The starting design is a nanobody, a single antibody domain with three binding loops (CDR1, CDR2 and CDR3), and it has no reliably modelled position on its target, a SpoVT-AbrB domain-containing protein from Sphingomonas.

Target: MDGNELERIAGPHDSKAAKIRALNEAGVSTTDISTFLGIRYQHTYNVLLRAGRIKRDSDTGEQAPVLALDVGSDGTVVLPASVLDDFDLQQGGQLFVRQTPDGLLLMPRQAAIAEMARVAAERMPEHASLLKSLLQGYTD

Starting nanobody: QVQLVESGGGLVQAGGSLRLSCAASGSISNIAIMGWYRQAPGKQRELVAAIIGSDNTGYADSVKGRFTLSRDNAKNTVYLQMNSLKPEDTAVYYCNVLLLGGYWGQGTQVTVSS

All structures here, and every gain, loss or tie, are computed rather than measured. Residues are numbered sequentially along each chain, not by an antibody scheme. Each step edits the nanobody that scores best so far, called the baseline.

## Step 1: G58->T + L98->V

Neither G58 in CDR2 nor L98 in CDR3 has dependable contacts yet. What does giving both a small branched side chain do?

Result: The variant scores below the baseline. Its placement remains uncertain, so contacts offer no explanation.

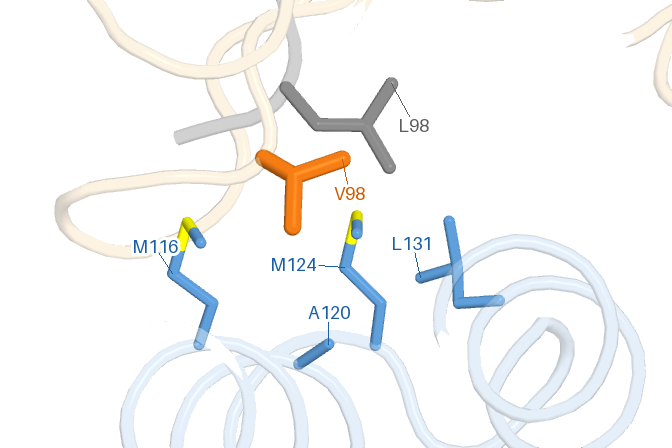
L98->V near target M116, A120, M124 and L131, with the old side chain gray, the new one orange and target residues blue. Only one of the repeated predictions is pictured each time, with dashes for its possible hydrogen bonds; some don't hold up in repeat predictions, and the text doesn't count them.

## Step 2: A50->F + G58->W

These small CDR2 residues also have no established partners. How do aromatic rings fare in their place?

Result: They are inferior by the score, and there is still no trustworthy pose to interpret.

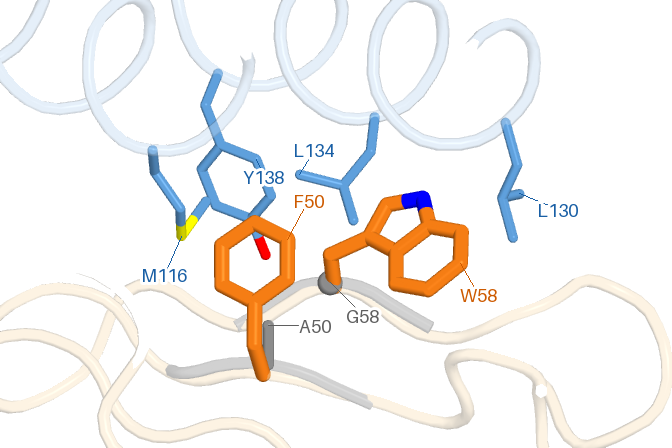
A50->F + G58->W near target M116, L130, L134 and Y138, the old binder overlaid on the new pose.

## Step 3: G53->E + S54->G

Contacts for G53 and S54 in CDR2 are likewise undefined. What happens when one gains a negative charge and the other loses its side chain?

Result: The pair is predicted to strengthen binding and becomes the baseline. A credible pose emerges, with E53 forming a salt bridge to target R109 and G54 making no lasting contact. The charge pair may help orient the nanobody, though glycine's flexibility could also contribute.

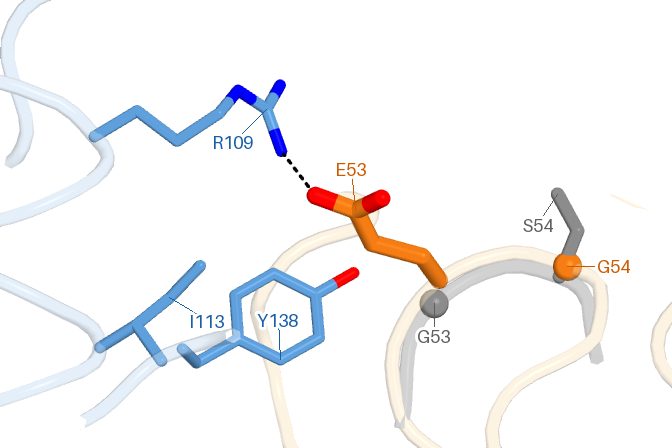
G53->E + S54->G near target R109, I113 and Y138.

## Step 4: I51->H + E53->K

In CDR2, I51 grazes target L134, and E53 pairs with target R109. How does a more polar 51 combine with a reversed charge at 53?

Result: The design scores below the baseline and loses its defined pose. Lysine could be repelled by the arginine, but histidine may share the blame.

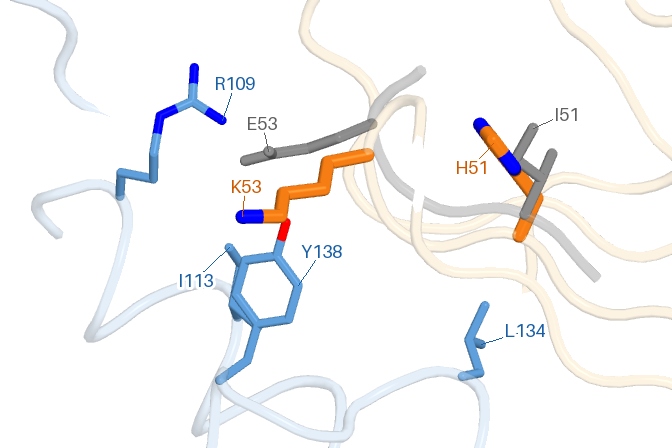
I51->H + E53->K near target R109, I113, L134 and Y138, overlaid on the earlier pose.

## Step 5: I31->A + G58->D

I31 in CDR1 rests against target F96, R109 and I113, while G58 skims target L130, S133 and L134. What follows from trimming one and charging the other?

Result: Predicted binding weakens, and the placement becomes unreliable. Lost nonpolar packing or a charge beside leucines could each be responsible.

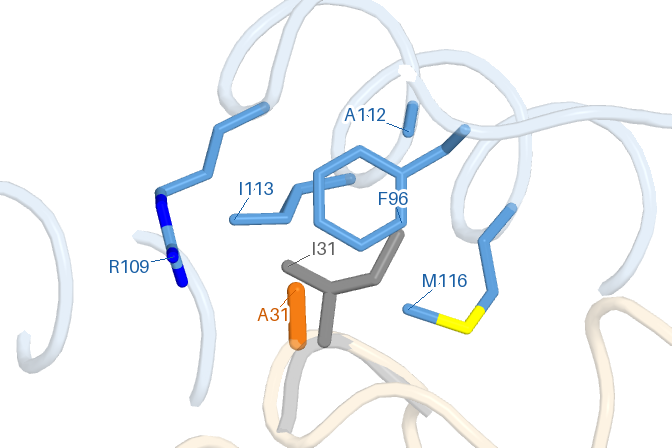
I31->A near target F96, R109, A112, I113 and M116.

## Step 6: L99->A + G102->M

In CDR3, L99 lies against target M116, V119 and A120, and G102 has no regular partner. What does moving bulk along the loop do?

Result: The variant is superior by the score and is carried forward. The pose shifts: A99 only brushes target M116, while M102 meets target R123 and M124. Binder I33 gains target L131 and L135, and framework Y37 gains target M124, although binder A50, I52 and N56 each lose a contact. The new seating probably suits the target's nonpolar helical surface better.

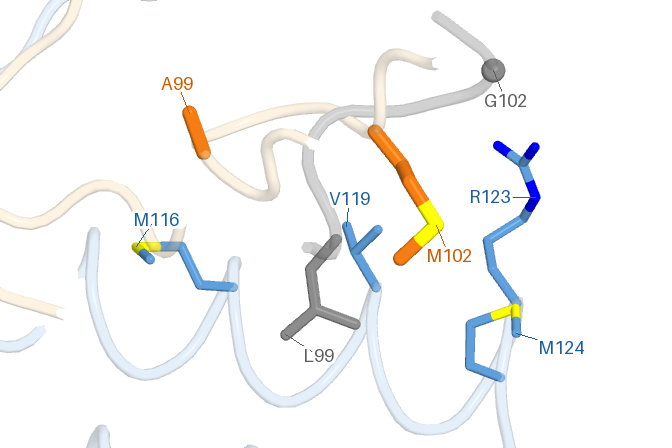
L99->A + G102->M near target M116, V119, R123 and M124, the old binder overlaid on the new pose.

## Step 7: E53->W + L100->W

E53 now hydrogen-bonds to and leans on target Y138. L100 in CDR3 nestles among target F96, R98, M107, A112 and E115. How does tryptophan fare at both?

Result: The pair scores below the baseline, with no dependable pose. The ring may overfill the space around L100, or glutamate's polar group may be missed.

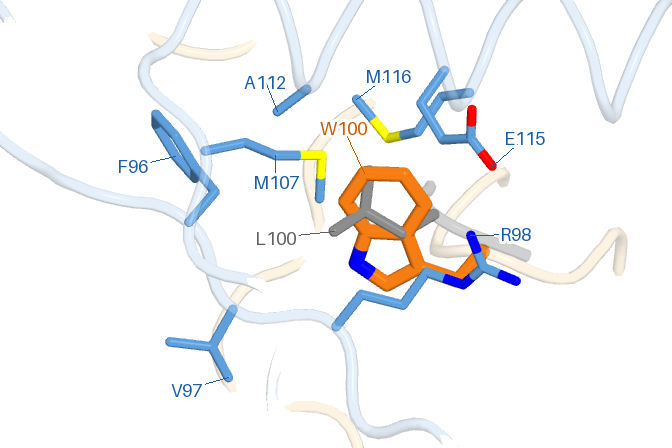
L100->W near target F96, V97, R98, M107, A112, E115 and M116.

## Step 8: G58->V + Y59->V

In CDR2, G58 lightly contacts target L130 and L134, and Y59 grazes L130. What do two valines change?

Result: The score is about level, so the baseline stays. V58 settles against both leucines, V59 loses touch, and binder M102 gains target V119. These effects may cancel or simply matter little.

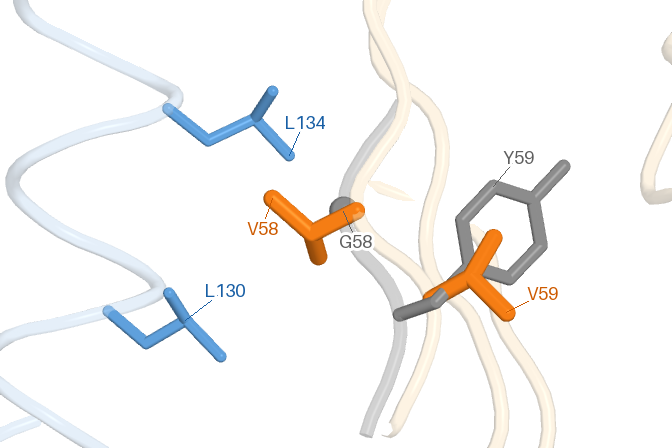
G58->V + Y59->V near target L130 and L134.

## Step 9: I52->A + A99->M

I52 in CDR2 presses against target L134 and Y138, while A99 brushes target M116. What comes of shrinking the first and lengthening the second?

Result: Predicted binding strengthens, and both edits are kept. A52 retains only target Y138, M99 still just brushes M116, and binder I33 loses target L131. However, binder A32 and E53 gain backbone hydrogen bonds to Y138. A smaller residue at 52 may let the loops close around that tyrosine.

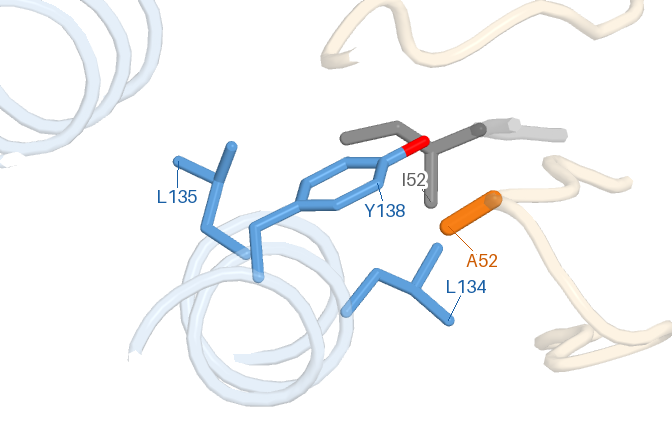
I52->A near target L134, L135 and Y138.

## Step 10: A52->M

A52 touches target Y138. What does a long, flexible side chain do here?

Result: Methionine is inferior by the score. It reaches target L134 and L135 as well as Y138, binder I33 regains target L131, and E53 bridges to target R109. Yet both new backbone hydrogen bonds to Y138 vanish, suggesting that they are worth more than the added contacts.

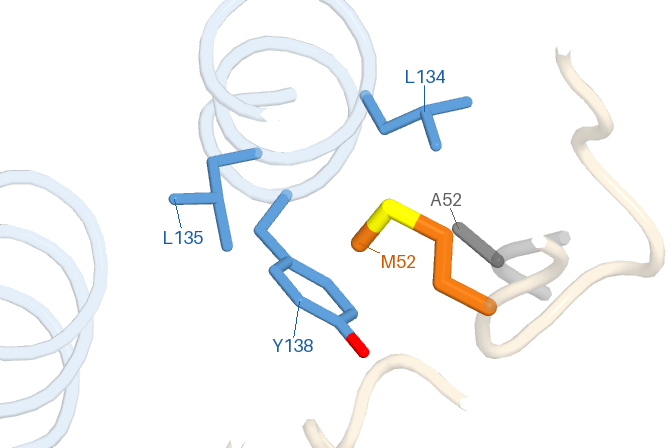
A52->M near target L134, L135 and Y138.

## Step 11: N56->G

N56 in CDR2 sits against target L134. Does its side chain matter?

Result: The score hardly moves, and the edit is not kept. G56 only skims L134, while binder I33 picks up target Y138. The asparagine seems dispensable.

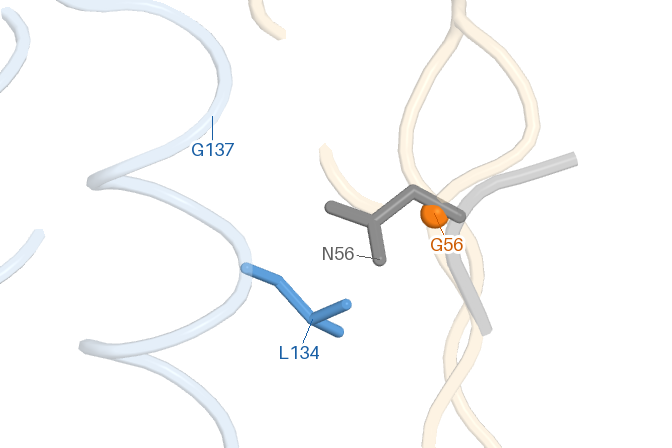
N56->G near target L134 and G137.

## Step 12: I31->F

I31 contacts target F96, M116 and Y138. How does an aromatic ring compare?

Result: It roughly ties with the baseline, which stays. F31 adds target R109, A112 and I113 and a backbone hydrogen bond to Y138. Binder A32 loses its own bond to Y138, and S29 loses target F96, so the gains may be offset.

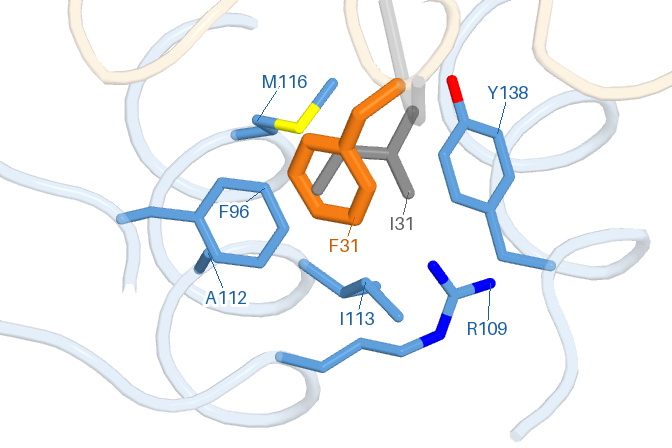
I31->F near target F96, R109, A112, I113, M116 and Y138.

## Step 13: L98->R + G101->N

In CDR3, L98 lies against target M116 and V119, and G101 grazes V119. What is the effect of making both polar?

Result: The variant scores below the baseline. The new arginine only skims target M116, V119, A120, M124 and L131, and N101 brushes the target's R98. A charge probably suits that nonpolar patch poorly, despite a new hydrogen bond from binder N30 to target R109.

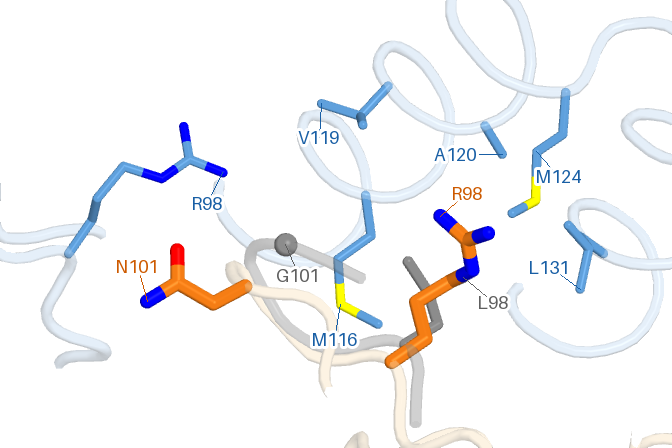
L98->R + G101->N near target R98, M116, V119, A120, M124 and L131.

## Step 14: I33->Y + L98->S

I33 in CDR1 contacts target L134 and L135, while L98 covers target M116 and V119. What if the first grows and the second shrinks?

Result: Predicted binding weakens sharply. Y33 meets target M116, L131 and L135 but leaves L134, and S98 hardly reaches M116. Replacing both aliphatic side chains likely spoils the fit against the helices, though their shares cannot be separated.

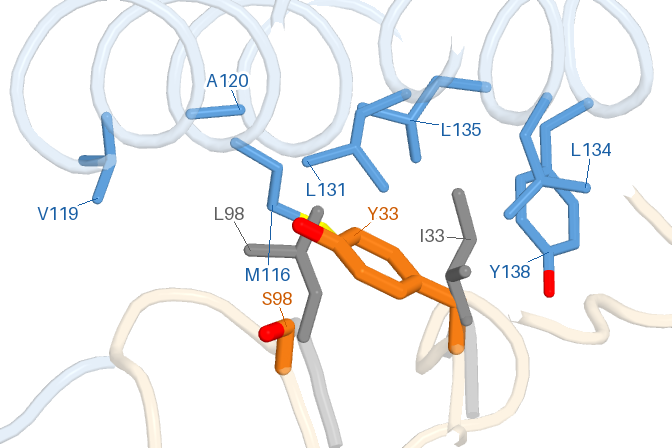
I33->Y + L98->S near target M116, V119, A120, L131, L134, L135 and Y138.

## Step 15: A32->V

A32 in CDR1 makes a backbone hydrogen bond to target Y138. What does a branched side chain change?

Result: The score is essentially unchanged, and alanine stays. V32 preserves the bond, as might be expected of a backbone interaction, while nearby packing rearranges.

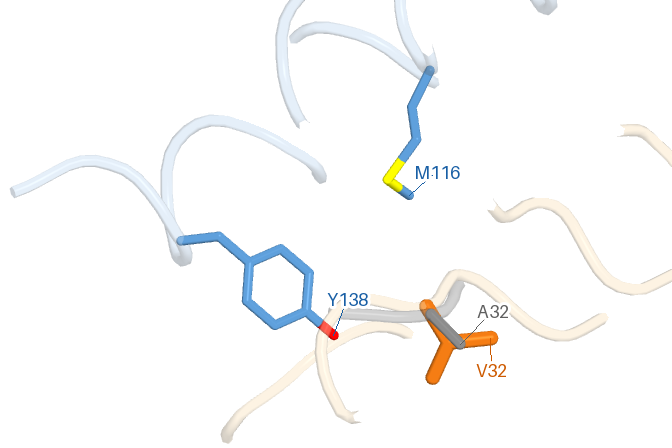
A32->V near target M116 and Y138.

## Step 16: S29->F

S29 in CDR1 touches F96 on a target strand. How does phenylalanine do in its place?

Result: It scores above the baseline and is adopted. The partner is still F96, but a ring plausibly covers it better than serine does. The backbone bond to target Y138 passes from binder A32 to I31. Binder L47 gains target L131 and A52 gains L134, while W104 loses target M124.

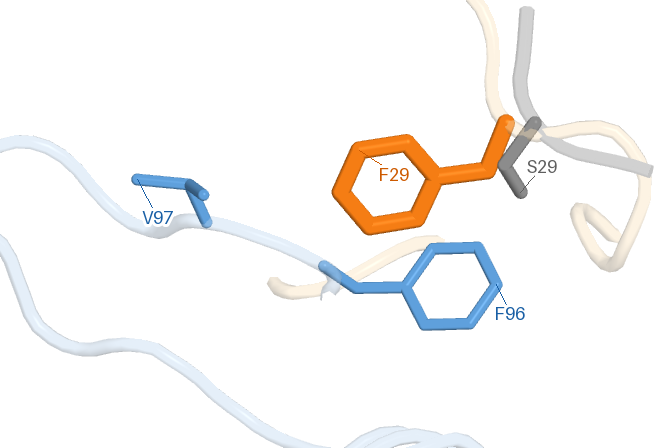
S29->F near target F96 and V97.

## Step 17: F29->S + I31->A

F29 and I31 both contact target F96, and I31 also meets target M116 and Y138. What happens when both shrink?

Result: The pair is inferior by the score. Both still touch F96, and A31 keeps the backbone bond to Y138 but stops packing against it and M116. Binder N30 loses its hydrogen bond to target Q94. Undoing step 16 could alone explain the drop, so alanine's part is unclear.

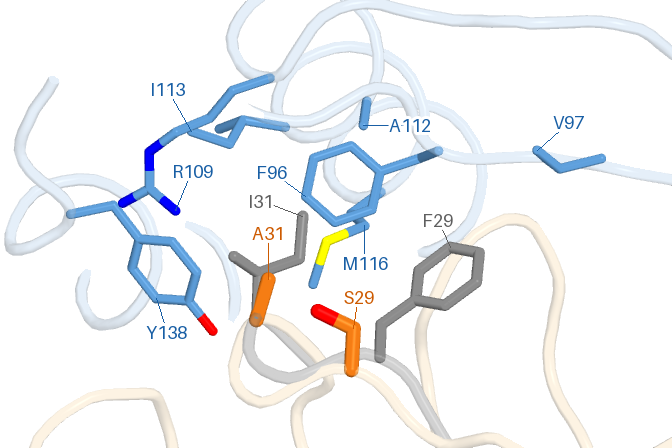
F29->S + I31->A near target F96, V97, R109, A112, I113, M116 and Y138.

## Step 18: I31->W + E53->L

I31 touches target F96, M116 and Y138, while E53 contacts Y138 and again bridges to target R109. What does more hydrophobic surface at both do?

Result: Binding is predicted to weaken. W31 adds target A112 and I113, and L53 holds on to Y138, but the salt bridge disappears, as does binder N30's bond to target Q94. The extra packing apparently cannot replace these polar links.

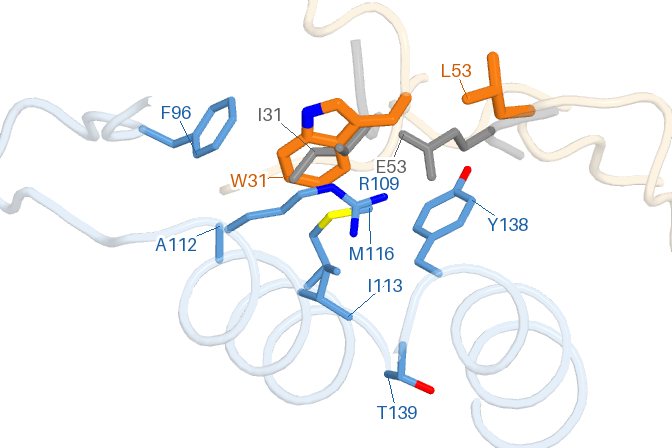
I31->W + E53->L near target F96, R109, A112, I113, M116, Y138 and T139.

## What this target favors

The best design comes from step 16 and carries S29->F + I52->A + G53->E + S54->G + L99->M + G102->M. It scores far above the start, with a confidently modelled interface.

Final nanobody: QVQLVESGGGLVQAGGSLRLSCAASGSIFNIAIMGWYRQAPGKQRELVAAIAEGDNTGYADSVKGRFTLSRDNAKNTVYLQMNSLKPEDTAVYYCNVLMLGMYWGQGTQVTVSS

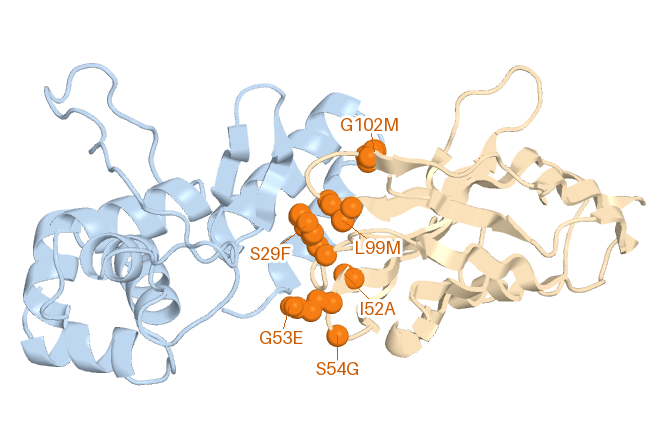
The final complex, with the target pale blue, the binder pale orange and side chains that differ from the start as orange spheres.

The predictions favor nonpolar coverage of the target's helices and neighboring strands. An aromatic at binder 29 and isoleucine or phenylalanine at 31 suit target F96. Binder I33 covers target L134 and L135, L98 meets V119, L100 sits among R98, M107, A112 and E115, and M102 reaches R123 and M124. The framework joins in, with Y37 on target M124 and L47 on H127, L130 and L131.

They also favor a few polar links: binder N30 to target Q94, glutamate at 53 to target R109, and backbone hydrogen bonds to target Y138, R98 and H127. A small residue at binder 52 appears to leave room for those to Y138.

The clearest thing to avoid is bulk at 52. Replacing E53, L98, I33 or L100 also scores worse, though only in paired edits. Extra contacts alone, as at 31 and 52, do not ensure stronger predicted binding.